# Shaping a nanobody against UPF0102 protein PTD2_07269

How does a binder hold a surface that mixes greasy side chains, positive charges and exposed backbone? The hydrophobic groups need a close-fitting cover, while any polar group buried alongside them needs a partner. That is the problem posed by our site on UPF0102 protein PTD2_07269, from Alteromonadales. Every structure here is generated by a model, and every binding effect is predicted from those structures rather than measured.

Our target: MNWFSTVFQNSRDKGQYYEQLAQKYLISQGLTPVTCNFWCKLGEIDLIMQDKKTWVFIEVKYRKSQRYGGANVAFTTQKQQRLRRAIEHYIQLNQLQNSPLRVDFIAINGQNPYQFNWFKNVL

Our starting nanobody: DVQLVESGGGVVQPGGSLRLSCVASGYDFGDLIFGWYRQAPGKEREKVAHIGILGRTYYADSAKGRFTISRDESKNTVYLQMNSLRPEDTAAYYCRADDLESAKSYWGQGTLVTVSS

Folding the sequences together gives this model.
């Protein structure tokens, strides 16, 4: 069962794998899937799910990955602001202006077993 | 590593107000999530409030309408404004910081709040 380790061609393929792992974990925790990997001009949303009637926008991180530009605080903040703008765009497109929503973060550590750290309402 | 130092606790009468401060030292204040927790004698530690990286706030039901969490980037400080204090708010109050990048959490040593006549 090593085709993921032998098939990955770039960092985007690896990111999609970990997004699917996170989605599976979050389903087991009671969330309902809506969409993976929403992309727009302003940014990208890794996962969109629901917790009852609340729309949950989720950032996924695998901690073995290096952050581009090192671990600079300004770069991390800029990514969070781009995520917020992508979420605002999604809300407009889907007419969710009055729906309850939150932004969560989930970190994945290790391998066999993977360890998940789920942080709710992080923005 | 992040170090957290709480202050502002004390003794206050019911209906009174206190402002707790939590000074964070280290790097990356702007990338941290901060929260206030409390623990009354003989009880489990419970979340009171937290504030996200871009300032969105969350409050436990026991705190809504009376407590306000805020963050001041220029002073590396997180505040808990506590109004309309009640005897059941008596507890040690702890500041917590969560670093999403490392998935590590950091705790201060606590500041004592006593609400009594």
């Amino acid at each position: 069962m090593n085709w993921f380790s032998t098939v990955f061609q770039n960092s985007r393929d690896k990111g999609q794998y970990y997004e699917q792992l996170a989605q599976k974990y979050l389903i087991s925790q009671g969330l309902t899937p809506v969409t993976c990997n929403f992309w727009c001009k302003l940014g990208e949303i890794d996962l969109i799910m629901q917790d009852k009637k609340t729309w949950v926008f989720i950032e996924v991180k695998y901690r073995k990955s290096q952050r581009y530009g090192g671990a600079n605080v300004a770069f991390t903040t800029q990514k969070q602001q781009r995520l917020r703008r992508a979420i605002e765009h999604y809300i407009q497109l889907n007419q969710l202006q009055n729906s309850p929503l939150r932004v969560d973060f989930i970190a994945i550590n290790g391998q066999n077993p993977y360890q998940f750290n789920w942080f709710k309402n992080v923005l | 590593d992040v170090q957290l130092v709480e202050s502002g606790g004390g003794v206050v009468q019911p209906g009174g107000s206190l402002r707790l401060s939590c000074v964070a030292s280290g790097y990356d204040f702007g990338d941290l999530i901060f929260g206030w927790y409390r623990q009354a004698p003989g009880k489990e530690r419970e979340k009171v409030a937290h504030i996200g990286i871009l300032g969105r706030t969350y409050y436990a039901d026991s705190a809504k309408g009376r407590f306000t969490i805020s963050r001041d980037e220029s002073k590396n400080t997180v505040y808990l404004q506590m109004n309309s204090l009640r005897p059941e708010d008596t507890a040690a109050y702890y500041c917590r910081a969560d670093d999403l990048e490392s998935a590590k959490s950091y705790w201060g040593q606590g500041t004592l709040v006593t609400v009594s006549s």

Numbering is sequential along each chain, with no antibody scheme. At each step we mutate the nanobody that is best so far, the incumbent, and compare the result with it.

## Step 1: Leu100Pro

We begin with Leu100Pro in CDR3, where leucine nestles against the target's Phe105, Phe119 and Val122. Predicted engagement of the target wanes, and the variant has no reliable placement. Proline is shorter and constrains the backbone, so it probably fills this hydrophobic patch poorly.

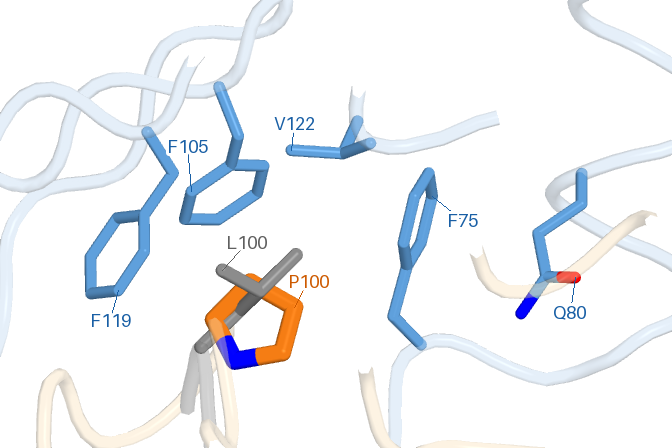
Leu100Pro near target Phe105, Phe119 and Val122, with the old side chain gray, the new one orange and target residues blue. Each close-up shows one of several predicted models, with close polar atoms joined by dashes; the text follows the consensus of the predictions, so the two can differ.

## Step 2: Asp28Leu + Gly52Trp + Leu54Asp + Asp98Val

Asp28, in CDR1, has no steady contact. In CDR2, Gly52 grazes target Val122 and Leu123, while Leu54 lies against Gln80, Gln81 and Leu123, sharing a backbone hydrogen bond with the last. CDR3's Asp98 rests on target Phe119.

Put simply, these mutations are predicted to make the binder stick less tightly. No dependable pose emerges. Tryptophan may crowd the site, and aspartate gives up hydrophobic contact, but we cannot assign blame.

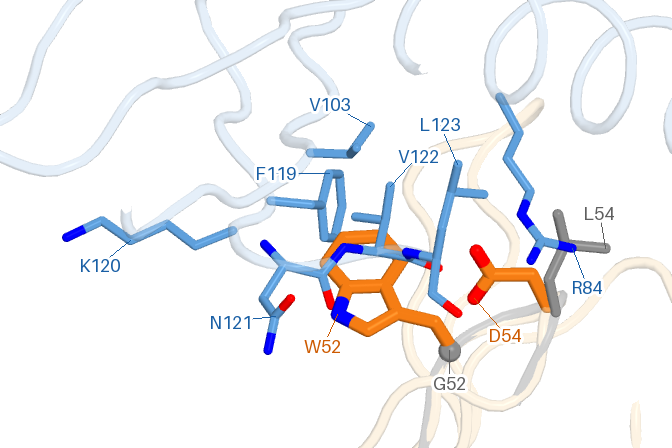
Leu54Asp and Gly52Trp, laid onto the incumbent's pose, near target Arg84, Val122 and Leu123.

## Step 3: Ile53Phe + Leu100Met

Ile53, in CDR2, hydrogen-bonds backbone to backbone with target Val122, and Leu100 occupies its hydrophobic patch. Should both mutations be made, recognition is expected to deteriorate. The model cannot place this variant with confidence. Both replacements are hydrophobic, which suggests that shape matters at one or both positions.

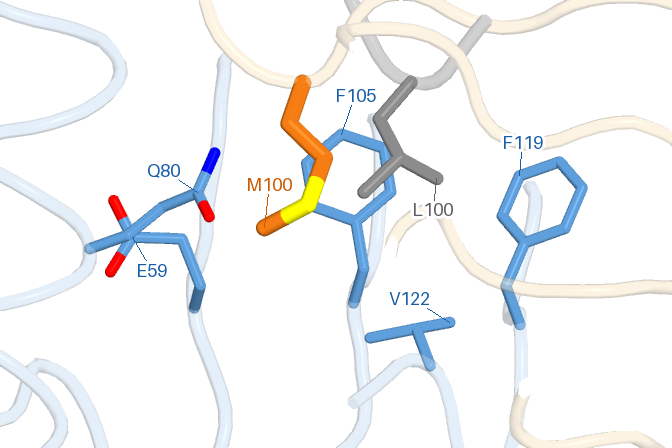
Leu100Met among target Phe105, Phe119 and Val122.

## Step 4: Gly55Phe + Glu101Asn

CDR2's Gly55 shares a backbone hydrogen bond with target Leu123, and CDR3's Glu101 forms a salt bridge with target Lys61. If you make these mutations, predicted binding stays about where it was.

Phe55 only brushes Leu123. Asn101 hydrogen-bonds to Lys61 and the backbone of Phe75, bonds through its own backbone to Arg63, and touches Tyr68 and Ala74. These contacts may offset the lost ones. We keep the incumbent.

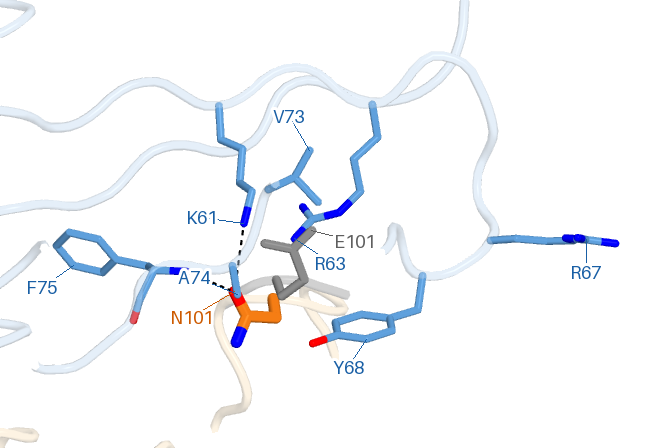
Glu101Asn with target Lys61, Arg63, Tyr68, Ala74 and Phe75.

## Step 5: Asp98Ser

Asp98Ser shortens the residue resting on target Phe119 and removes its charge. The variant is predicted to associate less readily, and its pose is uncertain. Aspartate may help shape CDR3, though that one contact does not explain the result.

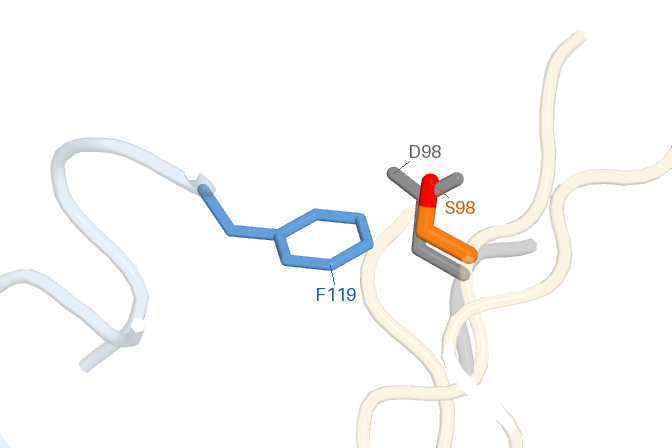
Asp98Ser beside target Phe119.

## Step 6: Leu54Ile

Leu54Ile moves a side-chain branch closer to the backbone, where leucine meets target Gln80, Gln81 and Leu123. The computed verdict is affinity-enhancing, and this becomes the incumbent.

Ile54 keeps the packing and backbone bond with Leu123 but trades the glutamines for Arg84. Elsewhere, the backbone of binder Ser102 gains a hydrogen bond to target Arg63. Isoleucine may fit better against arginine's hydrocarbon stem.

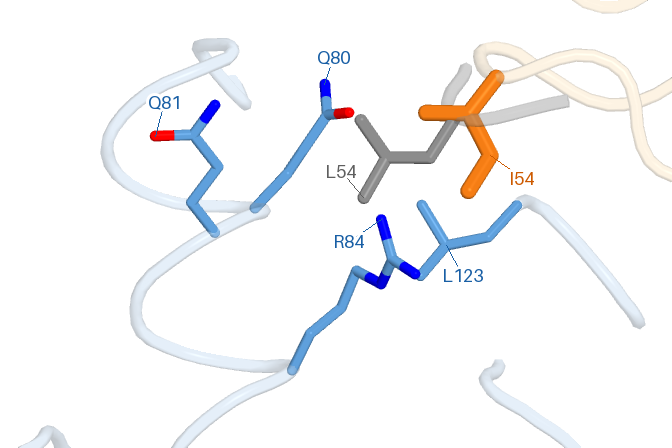
Leu54Ile with target Gln80, Gln81, Arg84 and Leu123.

## Step 7: Gly52Arg

Gly52Arg puts a long, charged side chain where glycine skims target Val122 and Leu123. Predicted engagement wanes sharply, with no trustworthy pose. Space is probably limited here, and the target's nearby Arg84 could repel another positive charge.

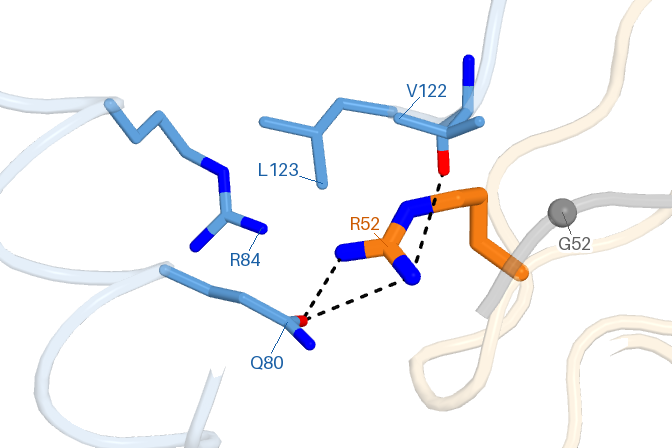
Gly52Arg near target Gln80, Arg84, Val122 and Leu123.

## Step 8: Ile53Leu

Ile53Leu alters a residue whose only steady contact is its backbone bond to target Val122. In short, the binder is predicted to stick more tightly, and we carry the mutation forward.

Leu53 keeps that bond and now reaches target Phe75 and Gln80. Branching farther from the backbone apparently helps here, the reverse of the preference next door.

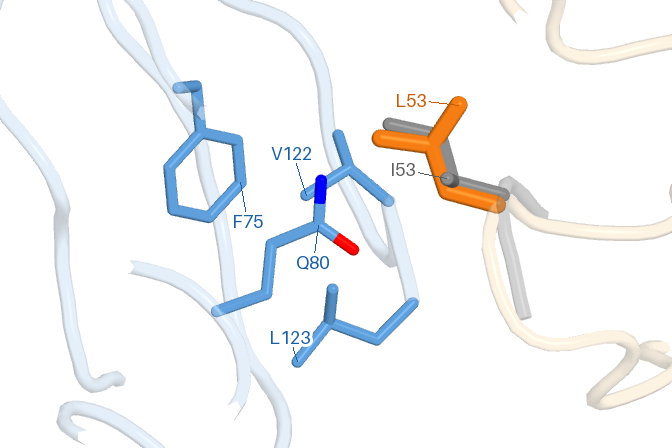
Ile53Leu with target Phe75, Gln80, Val122 and Leu123.

## Step 9: Lys104Arg

Lys104Arg conserves the charge of a CDR3 residue with no steady target contact. Should we make it, recognition is expected to continue much as before.

Arg104 just grazes target Gln66, and binder Glu101 loses its salt bridge with Lys61. That bridge may therefore contribute little. The incumbent stays.

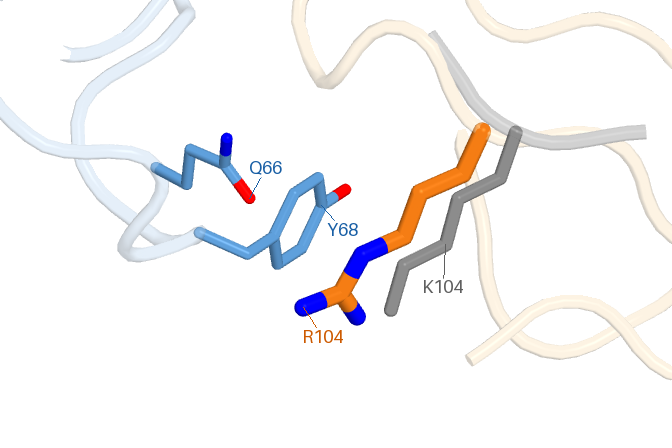
Lys104Arg near target Gln66 and Tyr68.

## Step 10: Arg56Lys + Tyr58Ser + Leu100Val + Lys104Glu

In CDR2, Arg56 packs and shares a backbone bond with target Leu123, while Tyr58 leans on Asn121. Leu100 sits against target Phe105, Phe119 and Val122, and Lys104 has no regular partner.

If you make all four mutations, predicted binding goes down steeply. No convincing complex forms in the model. Valine may underfill the hydrophobic patch, but nothing here isolates it.

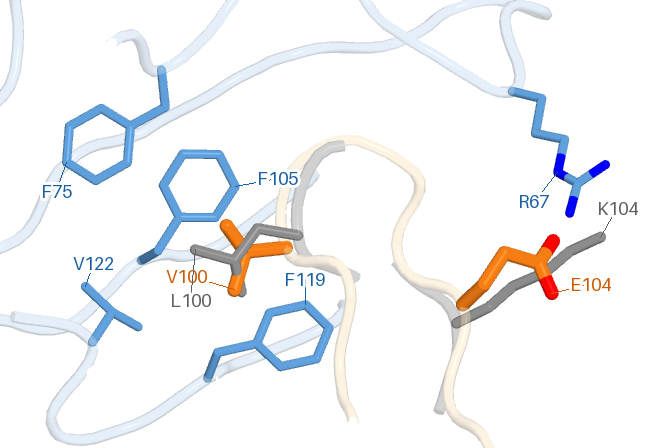
Leu100Val and Lys104Glu with target Arg67, Phe105, Phe119 and Val122.

## Step 11: Lys104Arg + Ser105Val

Lys104 has no steady contact, and its CDR3 neighbour Ser105 lightly touches target Phe119. This variant is predicted to associate far less readily, and it finds no settled pose. Since Lys104Arg alone is about neutral, suspicion falls on valine or the pairing in this background. The contacts offer no explanation.

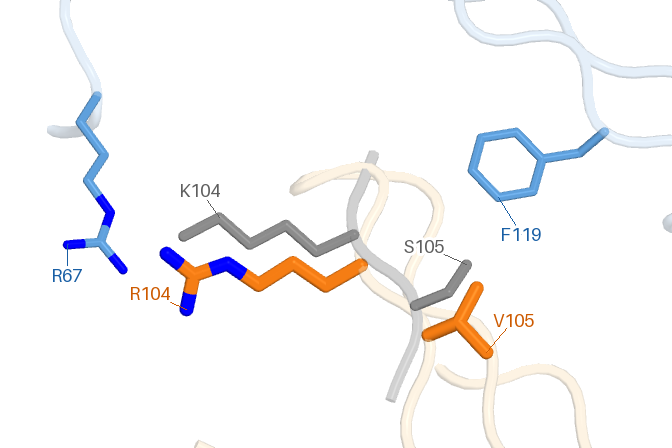
Lys104Arg and Ser105Val near target Arg67 and Phe119.

## Step 12: Gly52Thr

Gly52Thr adds a small, branched side chain where glycine grazes target Val122 and Leu123. The prediction marks it as affinity-lowering.

Thr52 does pack against both residues, and binder Tyr58 gains a hydrogen bond to Leu123's backbone. But binder Leu53 loses Phe75, Gln80 and its backbone bond to Val122. In this setting, threonine seems to gain its contacts at its neighbour's expense.

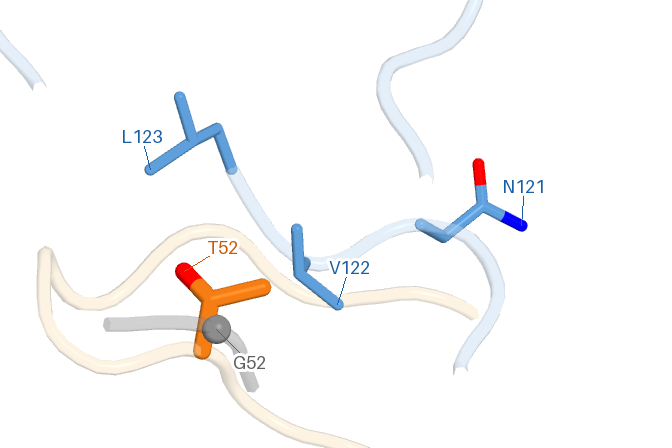
Gly52Thr with target Asn121, Val122 and Leu123.

## Step 13: Gly52Thr + Leu53Tyr + Tyr58Gly + Leu100Ile

Gly52 skims the target's last two residues, Leu53 meets Phe75 and Gln80 and bonds to Val122, Tyr58 rests on Asn121, and Leu100 fills its hydrophobic patch. With these mutations, modelled engagement falls off greatly, leaving no credible pose. Changing both leucines may spoil the fit in both loops, though the effects cannot be separated.

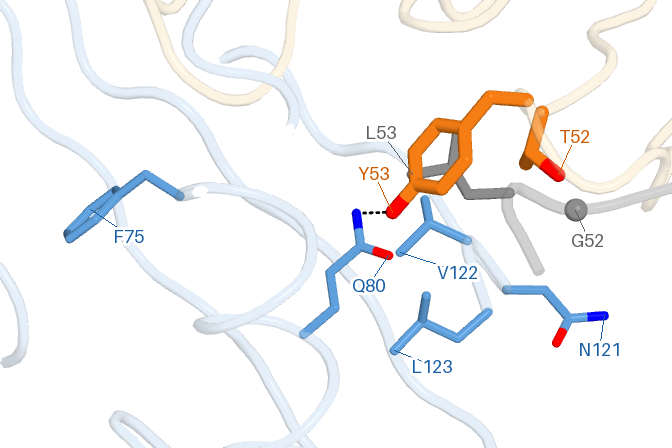
Leu53Tyr and Gly52Thr with target Phe75, Gln80, Asn121, Val122 and Leu123.

## Step 14: His50Ala + Leu53Tyr

CDR2's His50 hydrogen-bonds to the backbone of target Asn121, and Leu53 touches Phe75, Gln80 and Val122. Put plainly, this pair is predicted to make the binder stick far less tightly.

The pose is again unreliable. Alanine cannot supply histidine's side-chain bond, and tyrosine may be too bulky. Either could be responsible.

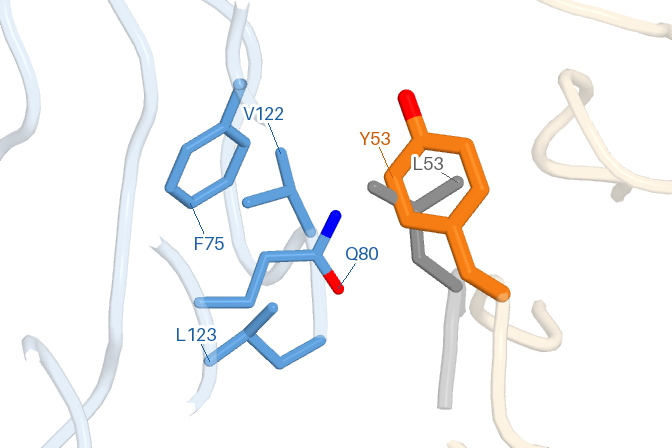
Leu53Tyr, laid onto the incumbent's pose, near target Phe75, Gln80, Val122 and Leu123.

## Step 15: Gly52Thr + Tyr58Ser + Lys104Arg + Ser105Val

Gly52 grazes target Val122 and Leu123, Tyr58 leans on Asn121, Lys104 has no steady partner, and Ser105 brushes Phe119. Should these mutations be made together, recognition is predicted to improve. All four enter the incumbent.

Thr52 lies against target Asn121, Val122 and Leu123, Ser58 hydrogen-bonds to Asn121, and Arg104 and Val105 skim Phe119. The backbone of binder Leu100 gains a bond to Arg63, and Glu101 reaches Val73. Meanwhile, Leu53 loses Gln80, and Ile54 and Arg56 lose their backbone-to-backbone bonds with Leu123.

Notice that Gly52Thr alone and Lys104Arg + Ser105Val both lower predicted binding. Perhaps the smaller residue at 58 lets the loops settle differently around threonine, but the credit belongs to the combination.

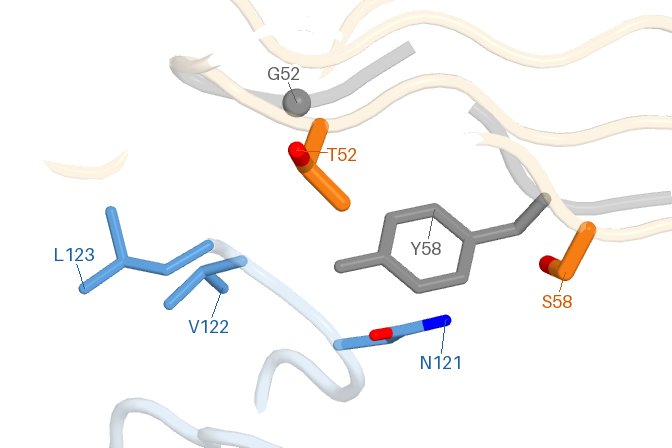
Gly52Thr and Tyr58Ser with target Asn121, Val122 and Leu123.

## Step 16: Asp99Asn + Ser102Tyr

Both CDR3 residues make only glancing contact, Asp99 with target Phe119 and Ser102 with Gln66. If you make this pair of mutations, predicted binding goes up, and we have a new incumbent.

Asn99 has no steady contact, while Tyr102 settles against target Tyr68. Aromatic packing is a plausible reason, although removing aspartate's charge may also contribute.

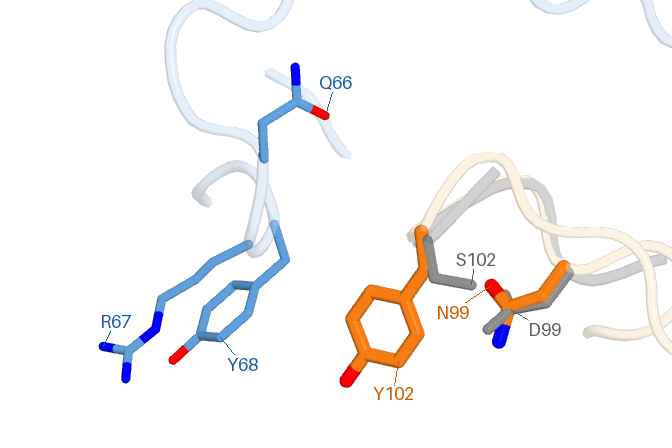
Ser102Tyr and Asp99Asn near target Gln66, Arg67 and Tyr68.

## Step 17: Glu101Phe

Glu101 now touches target Ala74 and hydrogen-bonds through its backbone to Arg63. The Glu101Phe variant is expected to associate much less readily, and the model offers no firm placement. Asparagine was accommodated here earlier, so the rigid ring is a likelier problem than the lost charge.

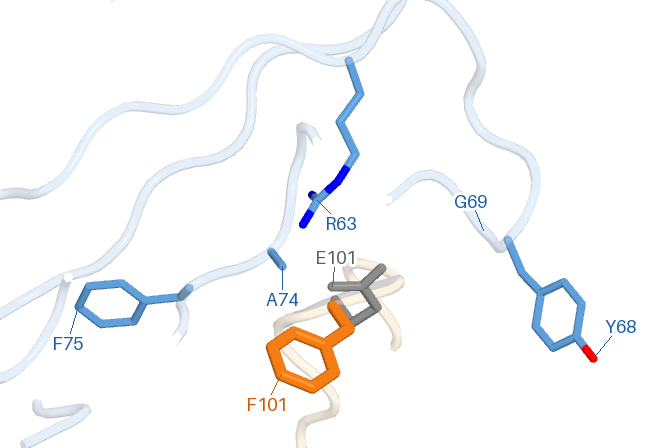
Glu101Phe near target Arg63, Tyr68, Ala74 and Phe75.

## Step 18: Thr52Tyr + Arg56Gln

Thr52 lies along target Asn121, Val122 and Leu123, and Arg56 hydrogen-bonds to Leu123's backbone. The pair is computed to be strongly affinity-lowering, with no dependable pose. Tyrosine probably crowds position 52, as other large residues seem to, but losing arginine could matter too.

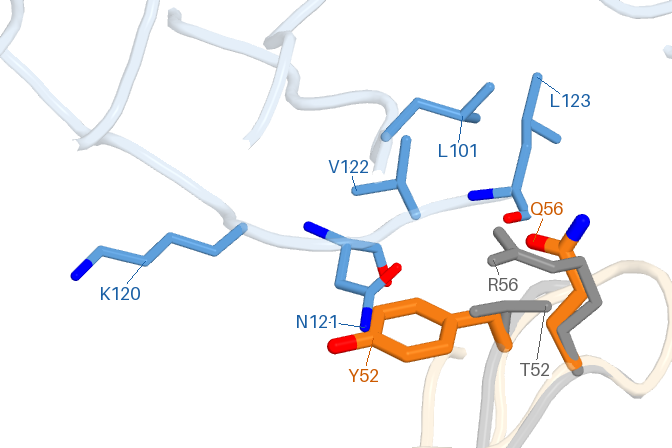
Thr52Tyr and Arg56Gln, laid onto the incumbent's pose, near target Asn121, Val122 and Leu123.

## Step 19: Ile54Leu + Ser58Glu + Asn99Ser + Glu101Ala

Ile54 meets target Arg84 and Leu123, Ser58 bonds to Asn121, Asn99 has no steady contact, and Glu101 engages Arg63 and Ala74. Predicted engagement wanes with this set.

Leu54, Glu58 and Ala101 all keep those contacts, and Ser99 brushes target Phe119. Binder Thr52 and Arg56 gain hydrogen bonds to Leu123's backbone and Asn121, respectively, but Tyr102 loses target Tyr68. That loss, or undoing Leu54Ile, may outweigh the new bonds.

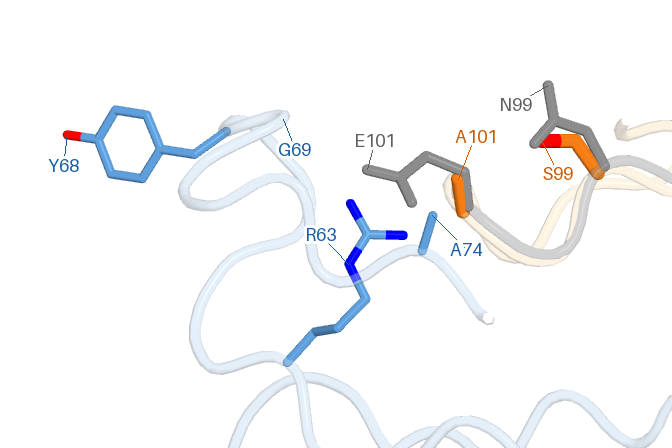
Glu101Ala and Asn99Ser near target Arg63, Tyr68 and Ala74.

## What this target wants

The best design comes from step 16 and carries Gly52Thr + Ile53Leu + Leu54Ile + Tyr58Ser + Asp99Asn + Ser102Tyr + Lys104Arg + Ser105Val. It is predicted to bind far better than the start, with moderate confidence in its modelled interface.

Its sequence: DVQLVESGGGVVQPGGSLRLSCVASGYDFGDLIFGWYRQAPGKEREKVAHITLIGRTSYADSAKGRFTISRDESKNTVYLQMNSLRPEDTAAYYCRADNLEYARVYWGQGTLVTVSS

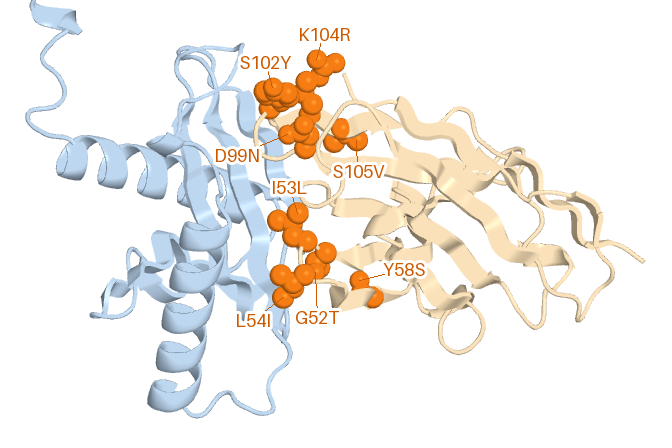
The whole final complex, with the target pale blue, the binder pale orange and side chains that differ from the start as orange spheres.

The predictions favor a CDR2 that grips the target's C-terminal Asn121, Val122 and Leu123, helped by CDR1's Ile33 against Val122. Leu53 and Ile54, each supported by a single mutation, supply closely fitted aliphatic side chains, while His50, Arg56 and Ser58 supply hydrogen bonds. Threonine at 52 is favored only in company with Ser58, Arg104 and Val105.

In CDR3, they favor leucine at 100, against target Phe75, Phe105, Phe119 and Val122, with binder Asp98, Ala103 and Val105 also covering Phe119. Position 101 bonds to Arg63 through its backbone and seems not to need a salt bridge. Tyrosine at 102, introduced together with Asn99, extends the interface to target Tyr68.

They disfavor large residues at 52, phenylalanine at 101, serine at 98 and proline at 100. Aromatics at 53 and other hydrophobic residues at 100 also fare poorly, though only ever tested alongside other mutations. Above all, the predictions favor side chains whose shape suits both the target and their own neighbours.